Biochemist: The surface this minibinder covers is mostly a patch of β-strands on bleomycin resistance protein from Roseobacteraceae, with aromatic side chains flanked by acidic ones.

The target sequence is MWEQACPILPSRDFSVTETFYKRLDFDTWYKDNDYLLMNRDKVELHFFSHPKHTPETCDHEVYIRPKSVDVLSDQIEKLDLPRAGAFPKFLPAEDKPWGMREAALWDPDGTLLRIGEETTDG

The 69-residue binder starts as GITDRDVEEFLQRILSIRRLRVKIEVTLTADGRDVVVEVEPLPGSGYTPADLADHKTNLEDAARRLLAQ

How do they fit together?

Structural biologist: The binder's first helix brings F10, I14 and I17 against the target's W29, Y30, Y35 and H46, while its R13 and R18 form salt bridges to target E44 and D32. Binder N58, A62, R65 and L66 on the second helix, with Q69 just beyond, cover target T28, W29, Y30 and D32. All the structures and outcomes here are predictions from models, with no experimental test behind them.

Biochemist: Each trial alters the binder and is compared with the incumbent, the best design so far. What does F10I+L66Q do?

Structural biologist: Predicted affinity is much lower. Both original residues, one on each helix, lie against target W29, and the variant cannot be placed reliably on the target. Shrinking one hydrophobic side chain and making the other polar may strip too much cover from the tryptophan, but the pair doesn't reveal which substitution matters.

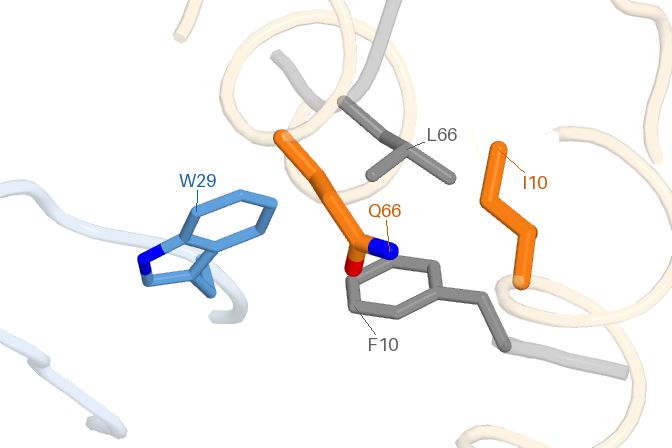
F10I+L66Q laid onto the earlier pose near target W29, with old side chains gray, new ones orange and target residues blue. Each close-up shows one of several predicted models, with close polar atoms joined by dashes; the discussion ignores those that don't recur across predictions.

Biochemist: And I14W+A62M?

Structural biologist: The predicted affinity is far lower. Binder I14 and A62 meet target Y30 from different helices, and with both enlarged no dependable binding mode emerges. Crowding around the tyrosine is plausible, though either substitution could be responsible.

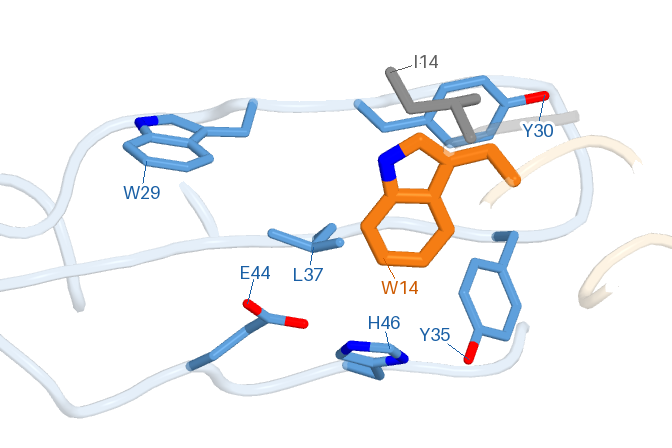
I14W with target W29, Y30, Y35, L37, E44 and H46.

Biochemist: What about L20F+A50E?

Structural biologist: Predicted affinity is higher, and this becomes the incumbent. L20, in a binder loop, only grazes target Y30; phenylalanine grazes both Y30 and D32. Position 50, on the second helix, makes no lasting target contact as alanine or glutamate. The ring might fill out the interface's edge, or the glutamate might favor the helix, but these light contacts don't settle where the gain comes from.

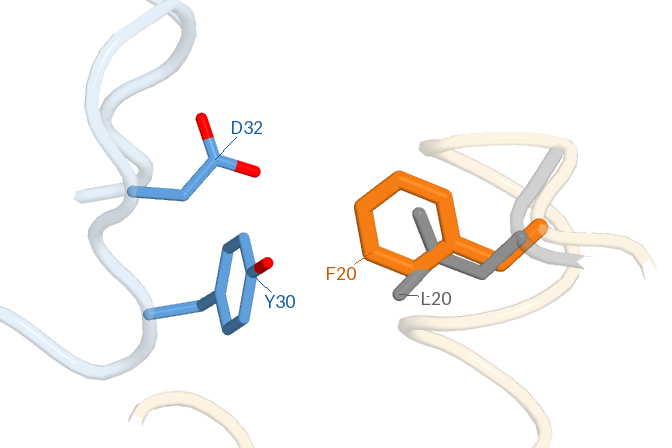
L20F beside target Y30 and D32.

Biochemist: With those carried forward, how does R18D fare?

Structural biologist: It gives a much lower predicted affinity. The binder's R18 rests against target Y30 and Y35 while pairing with D32. Aspartate is short and puts a negative charge near that carboxylate, which probably explains why the complex no longer takes a well-defined form.

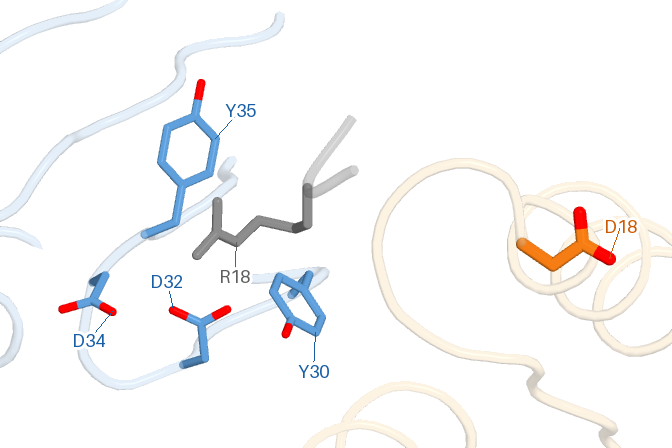
R18D laid onto the earlier pose, with target Y30, D32, D34 and Y35.

Biochemist: What happens with F10Y+R65K?

Structural biologist: Predicted affinity ends up far lower. The binder's new Y10 stays against target W29 and adds a hydrogen bond to it, and K65 touches target T28 as the arginine does. However, binder A62 loses contact with target Y30. The second helix may sit less snugly, though I can't assign that to either substitution.

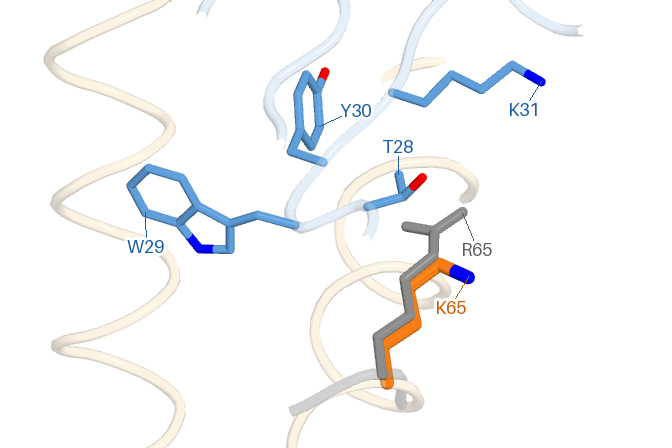
R65K with target T28, W29, Y30 and K31.

Biochemist: And R18V?

Structural biologist: Again the predicted affinity is much lower, and the binder's placement is uncertain. Valine has no charge to repel target D32, so repulsion can't be the whole story at this position. Losing arginine's salt bridge and its long reach across target Y30 and Y35 would fit both results.

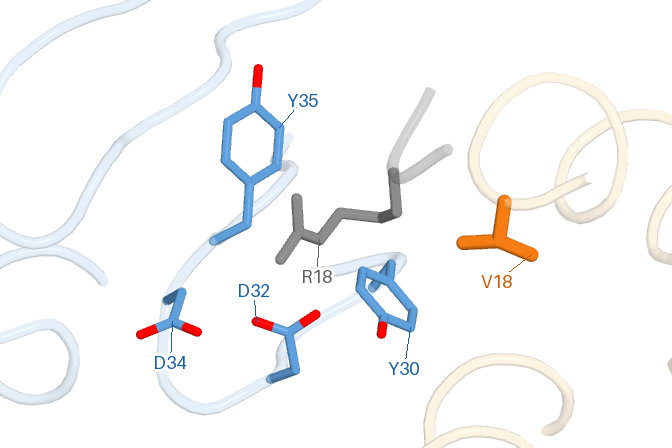
R18V laid onto the earlier pose, with target Y30, D32, D34 and Y35.

Biochemist: How about R13K+R18Q?

Structural biologist: That pair leaves predicted affinity far lower, without a trustworthy complex. In the incumbent, binder R13 leans on target W29 as well as bridging to E44. Lysine keeps the charge but lacks the flat guanidinium group, and glutamine at 18 cannot form a salt bridge with target D32. Either could hurt.

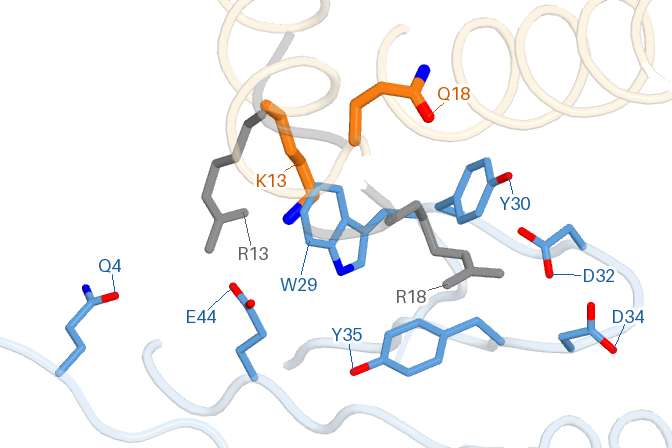
R13K+R18Q laid onto the earlier pose, with target W29, Y30, D32, Y35 and E44.

Biochemist: What does A62K do on the second helix?

Structural biologist: Predicted affinity is sharply lower. The binder's alanine sets just a methyl group against target Y30, and with lysine the model finds no convincing fit. A long, charged side chain probably has little room where the helix passes so close to the ring.

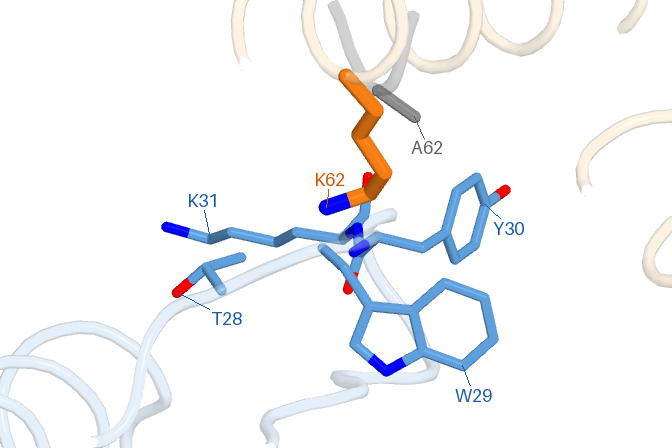
A62K laid onto the earlier pose, with target T28, W29, Y30 and K31.

Biochemist: And A62M by itself?

Structural biologist: Here too, predicted affinity is much lower and the docking unreliable. Methionine is uncharged and usually suits an aromatic neighbor like target Y30, so size looks like the problem. It could account for the earlier I14W+A62M result, leaving the effect of I14W unknown.

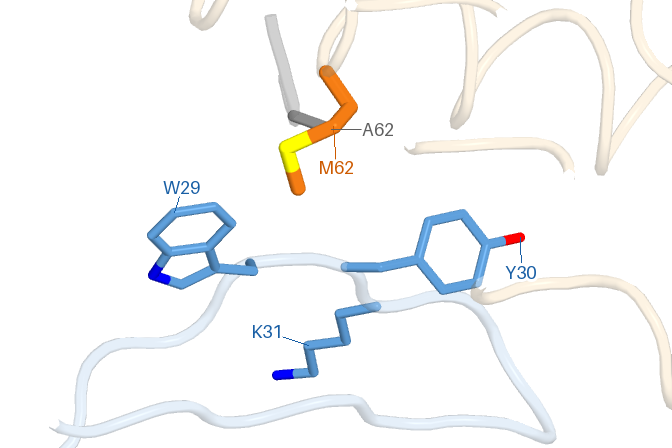
A62M with target W29, Y30 and K31.

Biochemist: What comes of I17Y, on the first helix?

Structural biologist: A far lower predicted affinity. The incumbent's I17 nestles among target W29, Y35, L37 and H46, a largely hydrophobic site suited to a compact aliphatic side chain. Tyrosine brings a rigid ring and a hydroxyl that the site may not accommodate, and the variant has no clear position on the target.

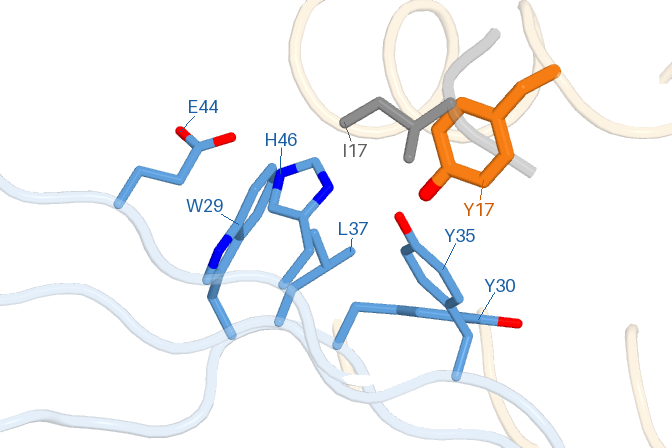
I17Y laid onto the earlier pose, with target W29, Y35, L37 and H46.

Biochemist: What about R13V+R18Y?

Structural biologist: Predicted affinity is much lower, and the arrangement of the complex is in doubt. Neither new residue is charged, so the binder gives up its salt bridges to both target E44 and D32. That is a likely cause, although the pair can't apportion the loss.

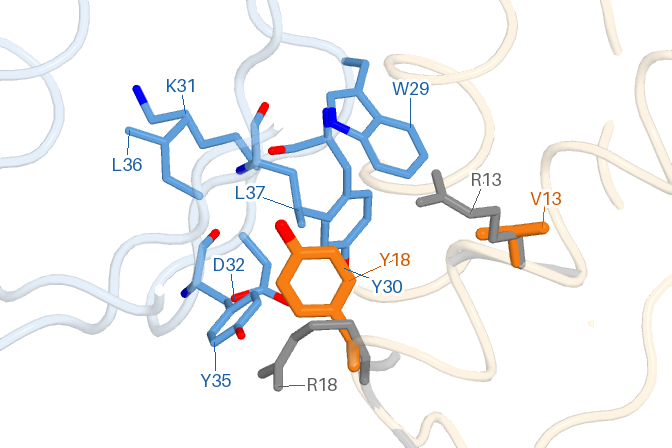
R13V+R18Y laid onto the earlier pose, with target W29, Y30, D32 and Y35.

Biochemist: And R13I alone?

Structural biologist: With R18 intact, predicted affinity is still far lower. Isoleucine could in principle touch target W29, but it cannot pair with E44, and no reliable pose remains. I infer that hydrophobic contact is a poor replacement for this arginine's charge and reach.

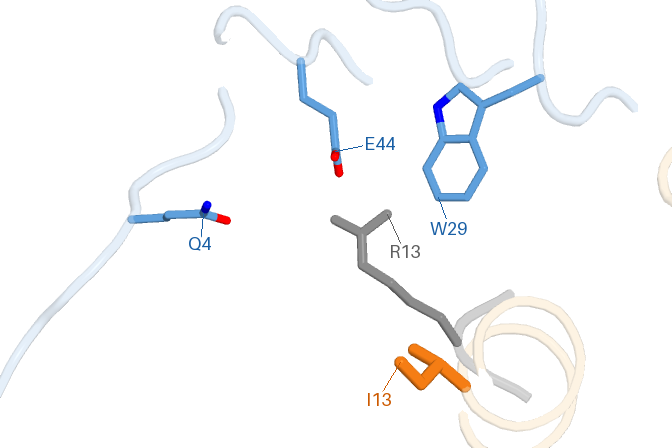
R13I laid onto the earlier pose, with target Q4, W29 and E44.

Biochemist: How does F10Q fare?

Structural biologist: Predicted affinity is higher, so the incumbent now carries Q10 along with F20 and E50. The phenylalanine lies against target W29, whereas glutamine merely brushes it. Less contact doesn't itself explain the gain. Perhaps a flexible, polar, helix-friendly residue suits this edge of the interface and lets its neighbors settle.

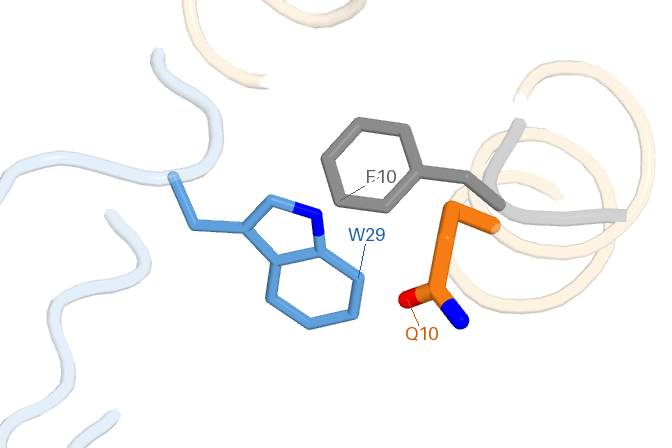
F10Q beside target W29.

Biochemist: From there, what does Q10I do?

Structural biologist: It makes predicted affinity lower, and Q10 stays. Isoleucine restores closer contact with target W29, yet like phenylalanine it trails glutamine. Hydrophobic contact from binder position 10 apparently isn't what this interface needs, and a β-branched residue may also suit the helix less well.

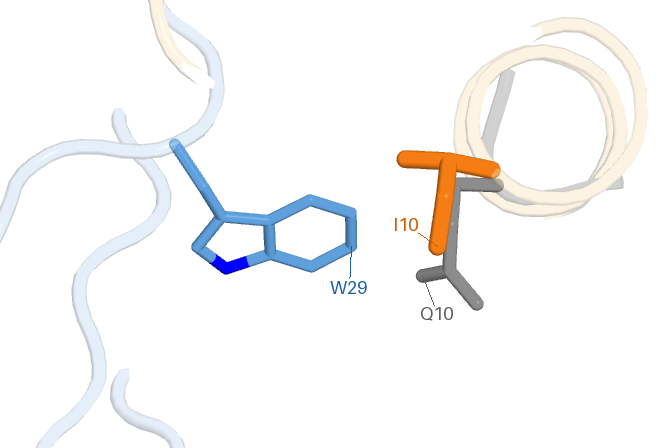
Q10I beside target W29.

Biochemist: And A62I?

Structural biologist: The predicted affinity is far lower. Alanine's contact with target Y30 gives way to an ill-defined complex, as with lysine and methionine. These side chains differ in charge and shape, but all are larger than alanine, which supports the idea of a tight space.

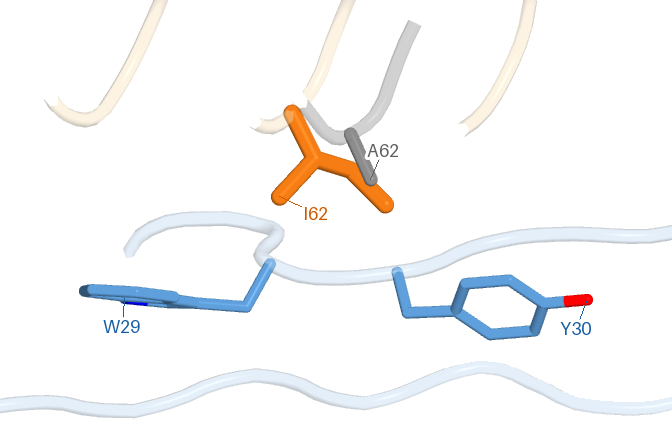
A62I with target W29 and Y30.

Biochemist: What about R18Y on its own?

Structural biologist: Much lower predicted affinity, with no credible binding mode, even though binder R13 is retained. An aromatic ring might seem a match for target Y30 and Y35, but it offers D32 no positive charge. Arginine seems to serve both needs at once, as aspartate, valine and tyrosine cannot.

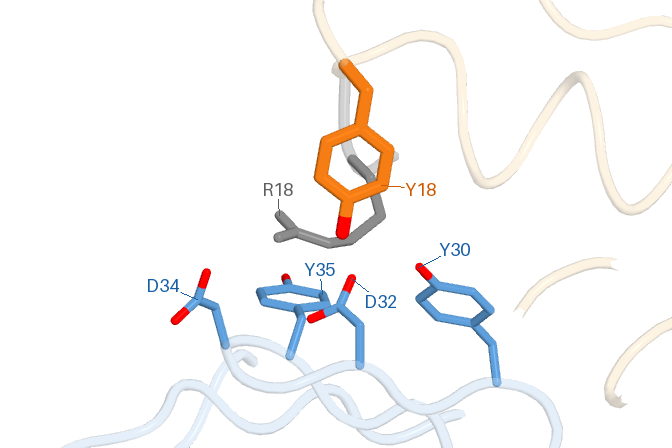
R18Y laid onto the earlier pose, with target Y30, D32, D34 and Y35.

Biochemist: What happens with N58R?

Structural biologist: Predicted affinity comes out far lower. N58, on the binder's second helix, fits against target Y30 and D32, and the arginine variant can't be positioned with any certainty. A positive charge near D32 sounds attractive, but binder R18 already pairs with it, so another long cation may crowd the site or repel R18.

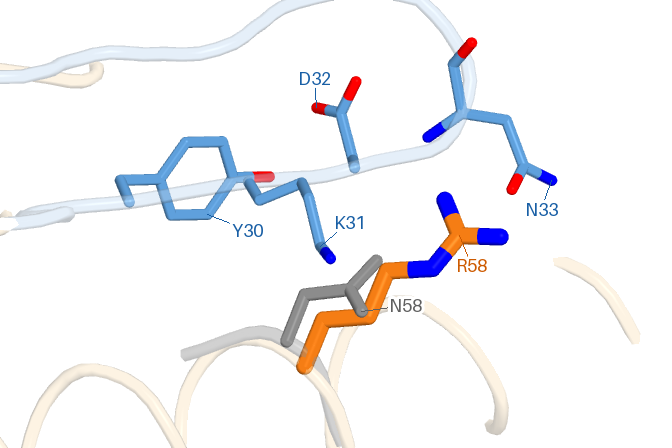
N58R laid onto the earlier pose, with target Y30, K31, D32 and N33.

Biochemist: And F20Y, in the loop?

Structural biologist: That single hydroxyl leaves predicted affinity much lower. Where phenylalanine skims target Y30 and D32, tyrosine hydrogen-bonds to both. Meanwhile binder I17 loses its contacts with target W29 and L37. The new bonds may shift the first helix out of its seat, costing more than they supply.

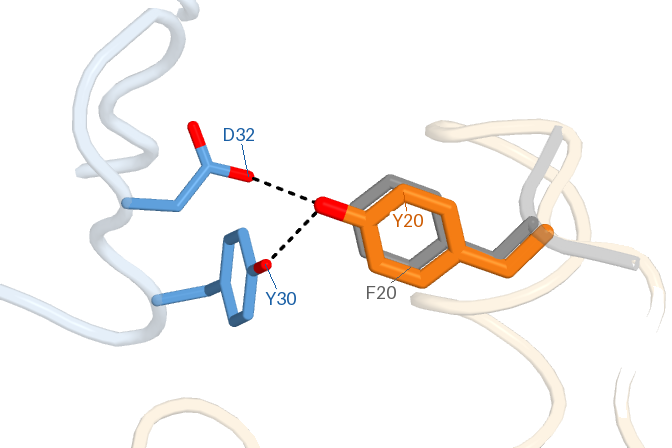
F20Y beside target Y30 and D32.

Biochemist: How does I17W turn out?

Structural biologist: Its predicted affinity is far lower, and the pose is unresolved. Tryptophan is bulkier still than tyrosine, and the result with both suggests that the hollow formed by target W29, Y35, L37 and H46 fits isoleucine but not a large ring.

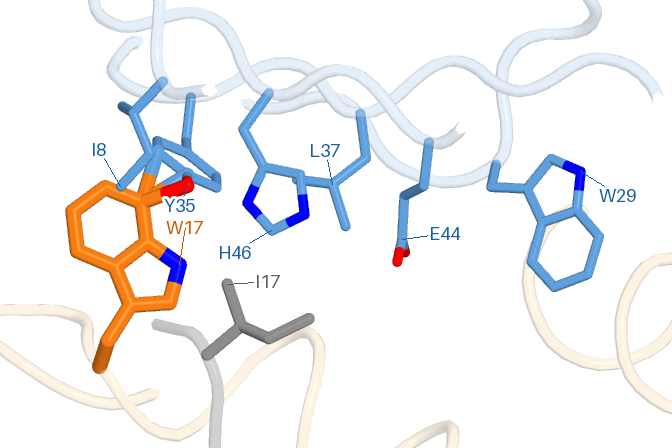
I17W laid onto the earlier pose, with target W29, Y35, L37 and H46.

Biochemist: Which design is best overall?

Structural biologist: The one with F10Q+L20F+A50E. Its interface is modelled with confidence, and its predicted affinity is much higher than the starting design's.

Its sequence is GITDRDVEEQLQRILSIRRFRVKIEVTLTADGRDVVVEVEPLPGSGYTPEDLADHKTNLEDAARRLLAQ

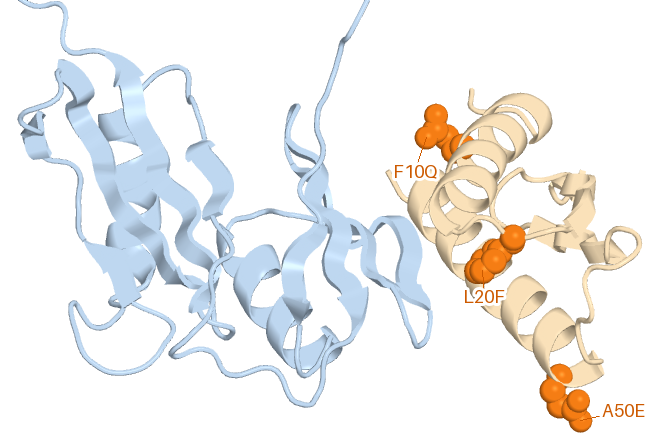
The final complex, with the target pale blue, the binder pale orange and the side chains at F10Q, L20F and A50E as orange spheres.

Biochemist: So what does this target want from a binder?

Structural biologist: The predictions favor a close fit around its aromatic residues, with arginines reaching the flanking acids. On the binder's first helix, that means R13 for target W29 and E44, R18 for Y30, Y35 and D32, and a compact hydrophobic I17 among W29, Y35, L37 and H46. On the second helix, they favor a tiny A62 against target Y30 and the modest, neutral N58 beside Y30 and D32. Binder I14 covers target W29 and Y30, and R65 meets T28, but neither is varied alone, so their requirements are less certain.

At the edges, the predictions prefer glutamine to phenylalanine or isoleucine at binder position 10, and phenylalanine to tyrosine at 20, though F20's gain over leucine can't be separated from E50. They argue against removing the positive charge at 13 or 18, putting large rings at 17, enlarging 62 or placing arginine at 58. An extra hydrogen bond is no reason to keep a substitution if the central contacts loosen with it.